# Swapping side chains on a nanobody against a Bacteroidota response regulator

The starting design was a 124-residue nanobody set against a largely helical face of its target, a two-component response regulator from Bacteroidota (possibly just one domain of it). All structures and outcomes described here were computed, and none was measured.

Target sequence: MKKILLVDDEPNIIMALEYTLRKNNYNIFIARDGEEAILLSEKLQPDLIILDIMMPKVDGYEVLEYLRQHETLKYTTQTIIISAKQKETDVQKALSLGAKEYIKKPFSMKKLLNTVTDLLTPNQ

Starting nanobody: DVQLVESGGGLVHPGGSLRLSCAASGRTSGIRIEGWFRQAPGKDREFVAAIILSNGRPYYADSVQGRFTISRDNDKNSVYLQMNSLKPEDTAVYYCAAVELGKSSSPGYFKEYWGRGTQVTVSS

Here is the predicted structure of the unmutated complex.
């Protein structure tokens, strides 16, 4: 069962993501900020992180940099960014730090689920 | 510009206890997370425990949950790992680590600092 770490400080978004992803047989873990995301990544070694760039204390770019520098997770953990930031420079920065996809808020839950399935399905 | 020095390792019988210490010195103001990793011969380095400095919240690997306790003394810039009910499989070199995050002028900043390690041996 693939492990997904959800990183966002908005309860409604977390609730919707958790509900949808658990129904699709993913093992879901939740971090409310970037510091927690780093620690849970160490503990859980997730297959996928769904990450909000705008968080208190530690932003999502710091989490991306952590993953990029990590000896093992940089090869085994993929990242989807979800963000209200709309500027192309924000998108390109996240991709340059190793994010696989960038999804702008507000987003379609169907599009998110399709993206997750595409990234975590071995026969791609 | 951050130095970490571990102490407190040694030889102990199964079921015994040890207390590891890690003293941090240098430019520590950006350190947000401190923790412990371990590496047994022939194995990859693995996460043991960590603490978020701003709120003191601890995180533990499943293999040590309930047996190890991480804590911090802010006045001494030191983090501790109390290891109880030690087992032969806890035998490893234990490394202190610290994570610097979030420089105001450098979004996405991330840097790790590591100590040289201290040996813990649990043997009959």
């Amino acid at each position: 069962m693939k492990k997904i770490l959800l990183v966002d400080d908005e309860p409604n978004i977390i609730m919707a993501l958790e509900y949808t992803l658990r129904k699709n047989n993913y093992n879901i873990f939740i971090a409310r900020d970037g510091e927690e995301a780093i620690l849970l990544s160490e503990k859980l070694q997730p297959d996928l992180i769904i990450l909000d760039i705008m968080m208190p204390k530690v932003d999502g770019y710091e989490v991306l940099e952590y993953l990029r520098q990590h000896e093992t997770l940089k090869y085994t953990t993929q990242t989807i960014i979800i963000s209200a930031k709309q500027k192309e420079t924000d998108v390109q920065k996240a991709l340059s730090l190793g994010a696989k996809e960038y999804i702008k808020k507000p987003f379609s839950m169907k599009k998110l689920l399709n993206t997750v399935t595409d990234l975590l399905t071995p026969n791609q | 510009d951050v130095q970490l020095v571990e102490s407190g390792g040694g030889l102990v019988h199964p079921g015994g206890s040890l207390r590891l210490s890690c003293a941090a010195s240098g430019r520590t103001s950006g350190i947000r997370i401190e923790g412990w990793f371990r590496q047994a011969p022939g194995k990859d380095r693995e996460f043991v425990a960590a603490i978020i400095l701003s709120n003191g919240r601890p995180y533990y690997a499943d293999s040590v949950q309930g047996r190890f306790t991480i804590s911090r003394d802010n006045d001494k810039n030191s983090v501790y790992l109390q290891m109880n009910s030690l087992k032969p499989e806890d035998t490893a070199v234990y490394y202190c680590a610290a994570v610097e995050l979030g420089k105001s002028s450098s979004p996405g900043y991330f840097k790790e600092y590591w100590g040289r390690g201290t040996q813990v041996t649990v043997s009959s």

Residues are numbered sequentially along each chain, without an antibody numbering scheme.

The nanobody leaned mainly on the target helix running from Glu35 to Lys43. In CDR1, Arg32 formed a salt bridge with target Glu35, and Ile33 lay against Glu35, Ile38 and Leu39. In CDR2, Ala50, Ile52 and Tyr59 surrounded target Leu39, while Arg57 paired with Glu36. Framework residues met target Glu42 and Lys43, and CDR3 reached across to a second helix bearing Glu62, Glu65 and Tyr66.

## Trial 1: R32S

With R32S in CDR1, the design ranked far lower than the start. Binder Arg32 had rested against target Glu35, paired with its charge and hydrogen-bonded to the backbone of target Lys57. With serine, the nanobody could not be placed reliably, probably because a short, neutral side chain cannot replace those interactions.

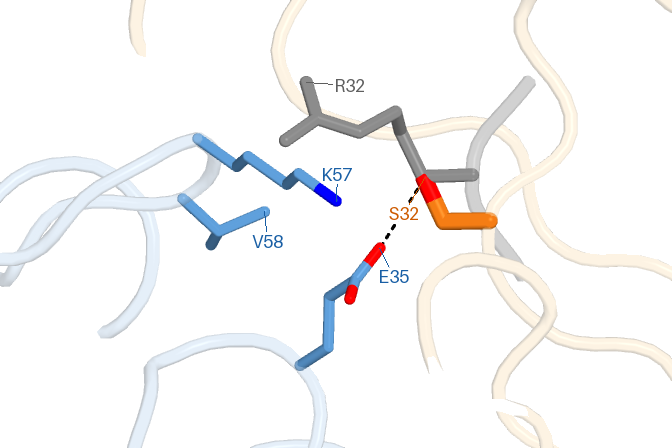
R32S beside target Glu35, Lys57 and Val58, with the old side chain gray, the new one orange and the target's residues blue. Dashes in these pictures mark polar contacts in a single prediction; only those that persist from model to model count as bonds in the text.

## Trial 2: G102L + F110M

The CDR3 pair G102L + F110M ranked far higher and became the best design so far. Phe110 had lain against target Glu65, Tyr66 and Gln69, whereas Met110 touched Ile38 and Tyr66, suggesting that a flexible, nonpolar chain fitted better between the helices. Leu102 lost glycine's backbone hydrogen bond to target Glu62 and made no lasting contact.

Elsewhere, binder Lys103 gained a salt bridge with Glu62 and Ser54 a hydrogen bond to Glu35, while binder Asp62 lost its bridge to Lys43. Neither swap was tried alone, so the credit cannot be divided.

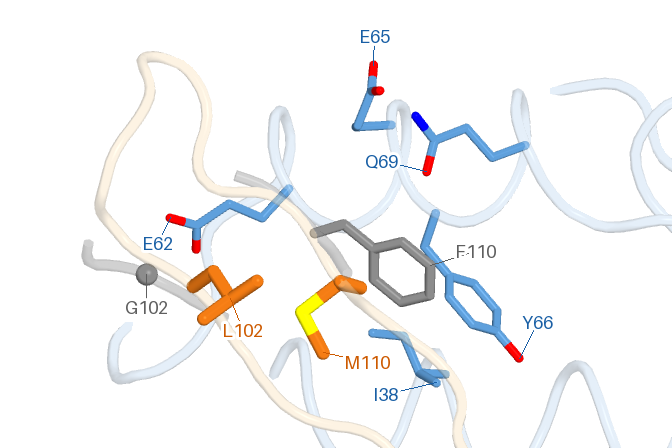
G102L + F110M with target Ile38, Glu62, Glu65, Tyr66 and Gln69.

## Trial 3: L101Q

L101Q ranked higher than the best design so far and was carried forward. In CDR3, Leu101 had been pressed against target Glu62, a poor partner for a hydrocarbon. Gln101 hydrogen-bonded both to that carboxylate and to the backbone of target Lys57, which plausibly explains the gain. Nearby, binder Val99 picked up contact with Tyr66, and Met110 with Val58.

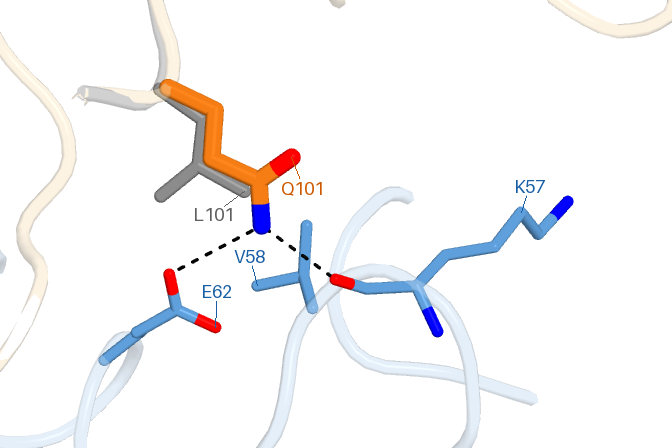
L101Q with target Lys57, Val58 and Glu62.

## Trial 4: I33W + S54G

Combining I33W in CDR1 with S54G in CDR2 sent the ranking far lower. Ile33 had nestled against target Glu35, Ile38 and Leu39, and Ser54 had hydrogen-bonded to Glu35. The variant had no dependable binding position. Crowding by tryptophan, loss of the serine hydroxyl, or both could have been responsible.

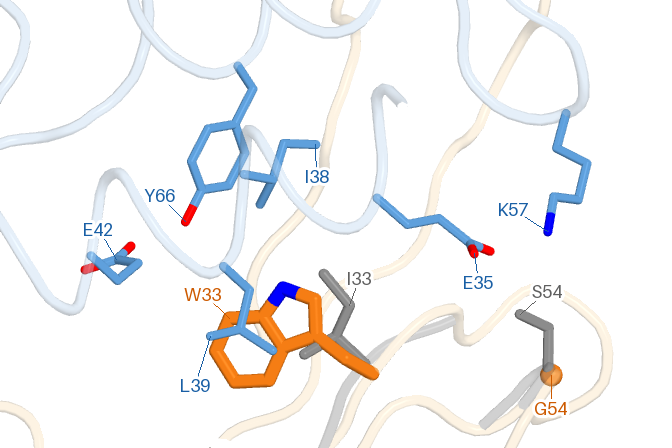
I33W + S54G laid onto the earlier design's pose, with target Glu35, Ile38, Leu39, Glu42, Lys57 and Tyr66.

## Trial 5: V99I

V99I left the ranking about level and was not kept. Both side chains at this CDR3 position touched target Tyr66, so the extra carbon apparently found room but nothing useful to do.

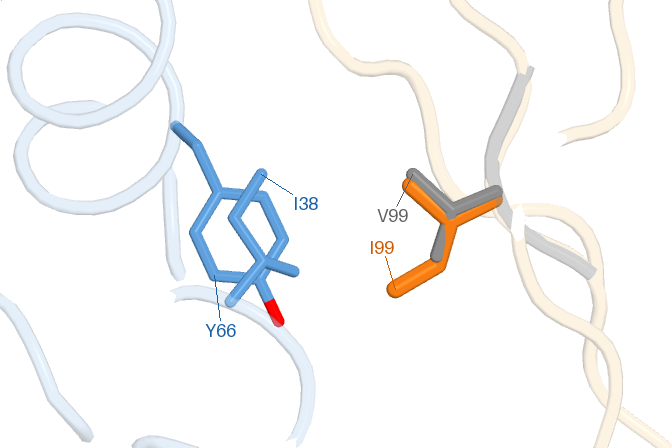
V99I with target Ile38 and Tyr66.

## Trial 6: G108L

The G108L variant ranked far lower. Gly108 in CDR3 had only grazed target Glu62, yet with leucine there the complex became uncertain. So slight a contact does not explain the drop. The loop may have needed glycine's backbone freedom, or lacked space for a side chain.

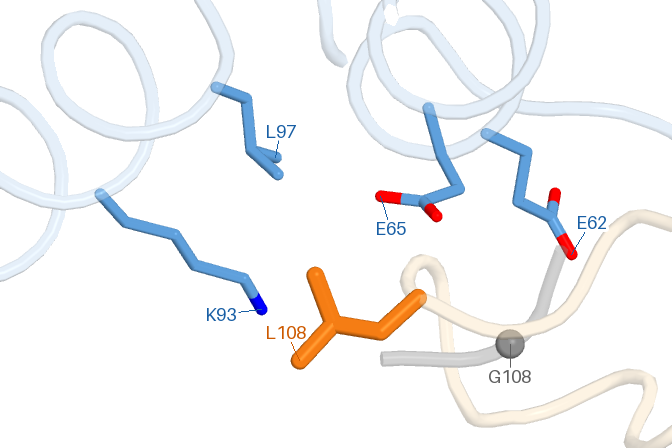
G108L with target Glu62, Glu65, Lys93 and Leu97.

## Trial 7: A50V

A50V, in CDR2, also ranked far lower. Ala50 had sat directly against target Leu39, and the valine variant found no convincing placement. Valine is nonpolar too, so its branched bulk was the likelier problem in a spot already ringed by other binder residues.

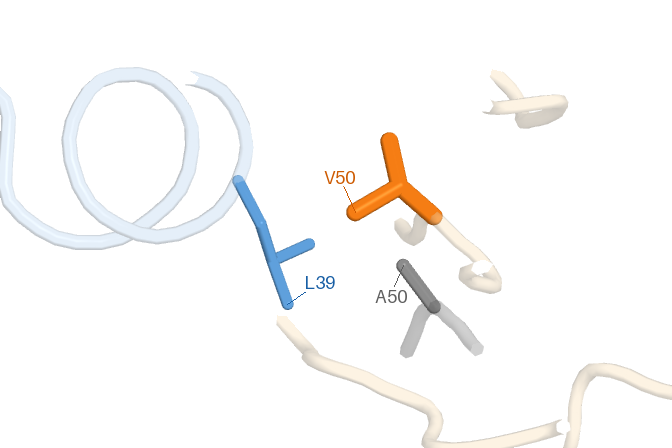
A50V beside target Leu39.

## Trial 8: R57K

Although R57K preserved the charge, it ranked far lower. By this stage, Arg57 in CDR2 lay near the target's own Arg32, a like charge. Lys57 held no consistent contact, the nanobody shifted, and binder Arg32 lost its salt bridge with target Glu35. That loss may account for the drop, though the contacts do not show why lysine caused the shift.

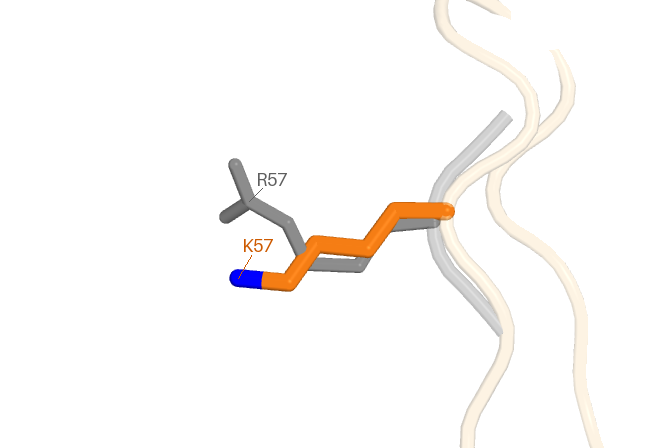
R57K with the old binder laid onto the new pose, and no target residue close enough to be drawn.

## Trial 9: Y59E

After Y59E the design ranked about the same, so tyrosine stayed. In CDR2, Tyr59 had hydrogen-bonded to target Glu36 and covered Glu36, Leu39 and Leu40. Glu59 still touched both leucines but exchanged the Glu36 contacts for a salt bridge with target Lys43. The gains and losses seem to have cancelled.

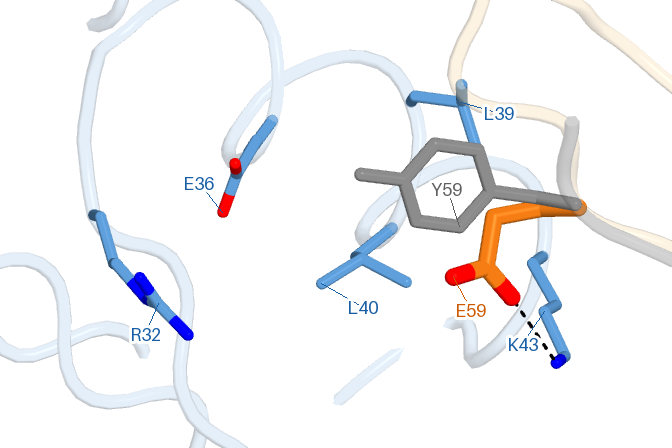
Y59E with target Arg32, Glu36, Leu39, Leu40 and Lys43.

## Trial 10: R32K

R32K ranked lower, though the fall was not a large one. Binder Lys32 still lay against target Glu35 but no longer formed the salt bridge. Together with the serine result, this suggests that a long, positive side chain helped, and that arginine's reach and broad guanidinium group suited the carboxylate best.

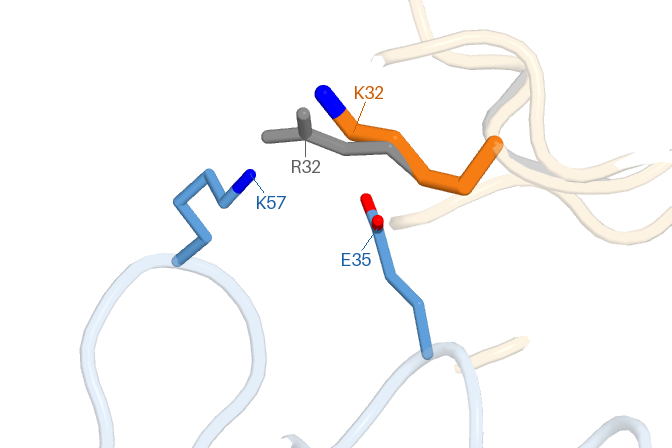
R32K with target Glu35 and Lys57.

## Trial 11: G108K + M110I

A far lower ranking followed G108K + M110I, both in CDR3. Gly108 had merely brushed target Glu62, while Met110 had fitted among Ile38, Val58, Glu62 and Tyr66. No trustworthy arrangement emerged for the variant. Branched isoleucine may have fitted poorly, but replacing Gly108 had already been costly once, so neither swap can be singled out.

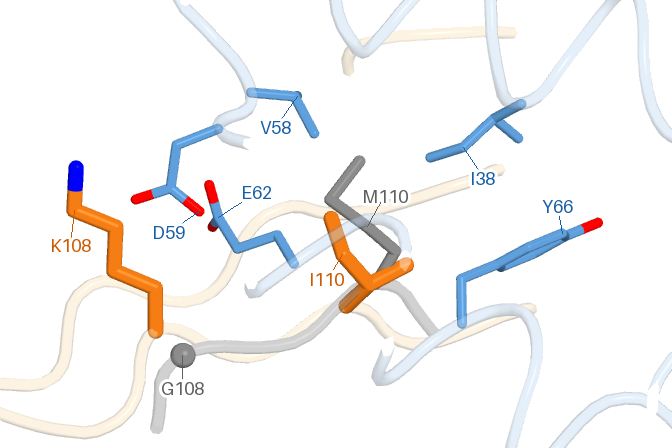
G108K + M110I with target Ile38, Val58, Asp59, Glu62 and Tyr66.

## Trial 12: M110Y

On its own, M110Y ranked far lower. Methionine had filled the space between target Ile38, Val58, Glu62 and Tyr66, and with tyrosine the nanobody's position became unclear. A rigid ring with a polar tip was probably awkward there. Phenylalanine had bound in the starting model, but lay toward Glu65 and Gln69 instead.

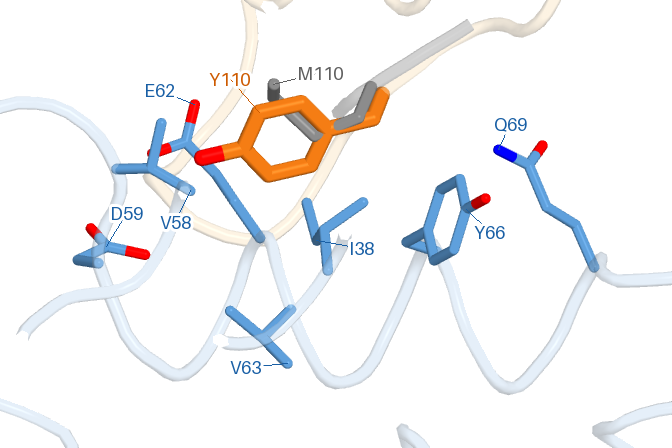
M110Y laid onto the earlier design's pose, with target Ile38, Val58, Asp59, Glu62, Val63, Tyr66 and Gln69.

## Trial 13: I52V

Trimming a CDR2 side chain with I52V ranked the design far lower. Ile52 had spanned target Glu35, Glu36 and Leu39, whereas Val52 reached only Glu35. Losing one carbon apparently opened a gap in the packing around Leu39.

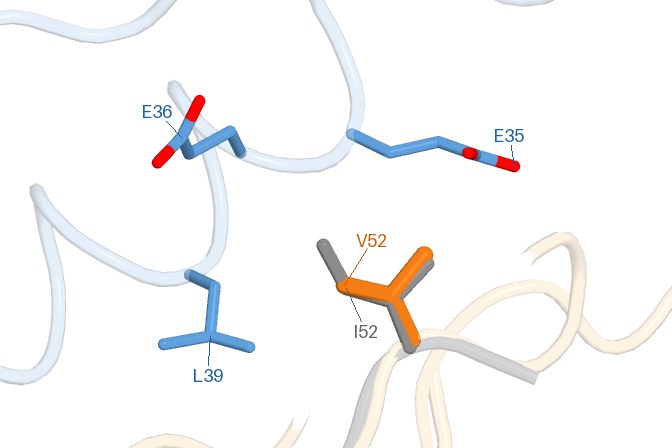
I52V with target Glu35, Glu36 and Leu39.

## Trial 14: R57S

R57S ranked far lower as well. Serine removed the positive charge near target Arg32, but the variant had no well-defined position on the target. Since lysine had also fared badly, something particular to arginine seems to have mattered, perhaps its ability to pair with target Glu36 as in the starting design.

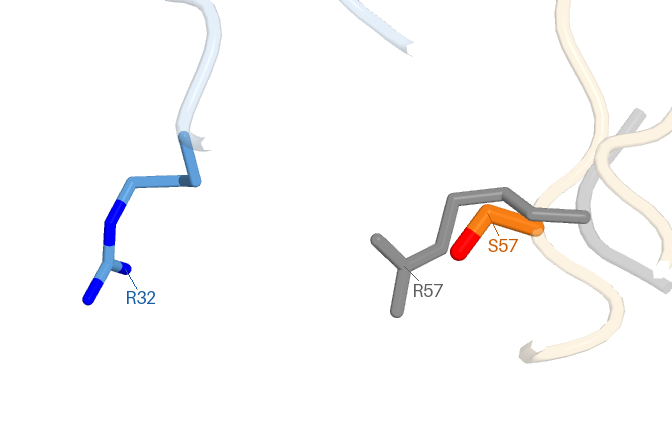
R57S beside target Arg32.

## Trial 15: E112K

The charge reversal E112K ranked higher and became the best design so far. Glu112 in CDR3 had hydrogen-bonded to target Tyr66 but sat close to the equally negative Glu42. Lys112 gave up the hydrogen bond, kept touching Tyr66 and formed a salt bridge with Glu42. Turning repulsion into attraction likely drove the gain. Binder Arg57 also no longer lay close to target Arg32.

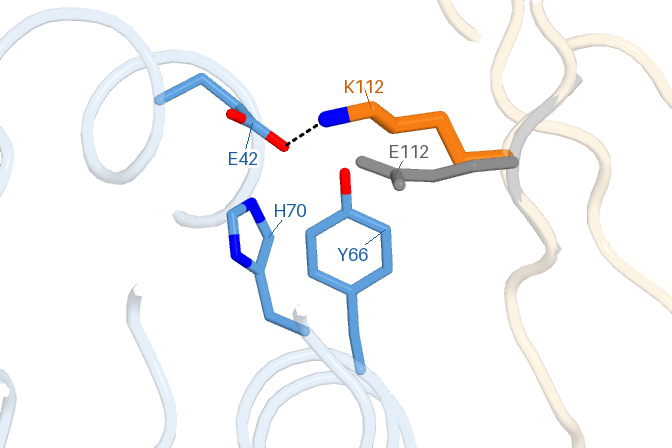
E112K with target Glu42, Tyr66 and His70.

## Trial 16: Q101R

Q101R made no real difference to the ranking, and glutamine was retained. Arg101 formed a salt bridge with target Glu62 in place of glutamine's hydrogen bonds to Glu62 and the Lys57 backbone. Binder Ser54 also lost a hydrogen bond to target Lys57. The new charge pair appears only to have offset these losses.

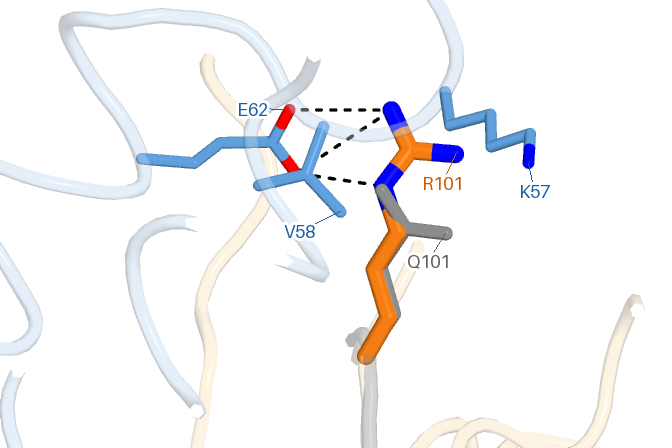
Q101R with target Lys57, Val58 and Glu62.

## The final design

The best design overall carried L101Q + G102L + F110M + E112K, all in CDR3. It ranked far higher than the start, and its interface was predicted with confidence.

Final nanobody: DVQLVESGGGLVHPGGSLRLSCAASGRTSGIRIEGWFRQAPGKDREFVAAIILSNGRPYYADSVQGRFTISRDNDKNSVYLQMNSLKPEDTAVYYCAAVEQLKSSSPGYMKKYWGRGTQVTVSS

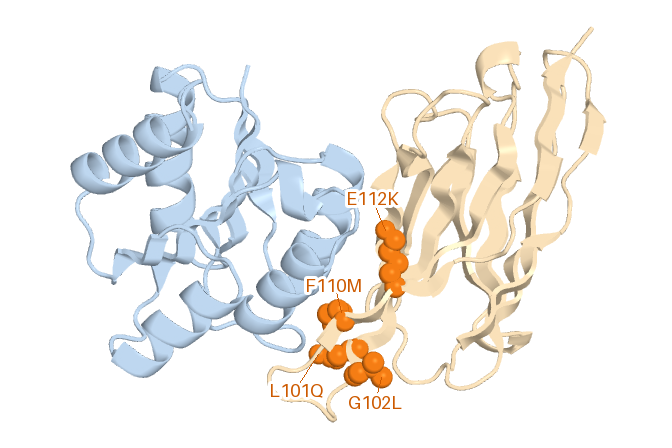
The final complex, with the target pale blue, the nanobody pale orange and the side chains that differ from the start as orange spheres.

## What this target wants from a binder

The predictions favor closely fitted nonpolar side chains over the target's hydrophobic patch. Binder Ile33, Ala50 and Ile52 enclosed target Leu39, and both enlarging position 50 and shortening position 52 were costly. Met110 lay among target Ile38, Val58 and Tyr66, where tyrosine was a poor substitute.

Around that patch, the predictions favor positive or hydrogen-bonding partners for the target's glutamates: binder Arg32 for Glu35, Arg57 for Glu36, Lys112 for Glu42, and Lys103 with glutamine or arginine at 101 for Glu62. There was some freedom at binder position 59 (tyrosine or glutamate) and position 99 (valine or isoleucine).

The predictions argue against an acid facing target Glu42, leucine at binder position 101, a bulky replacement for Gly108, and lysine or serine in place of the binder's Arg32 or Arg57.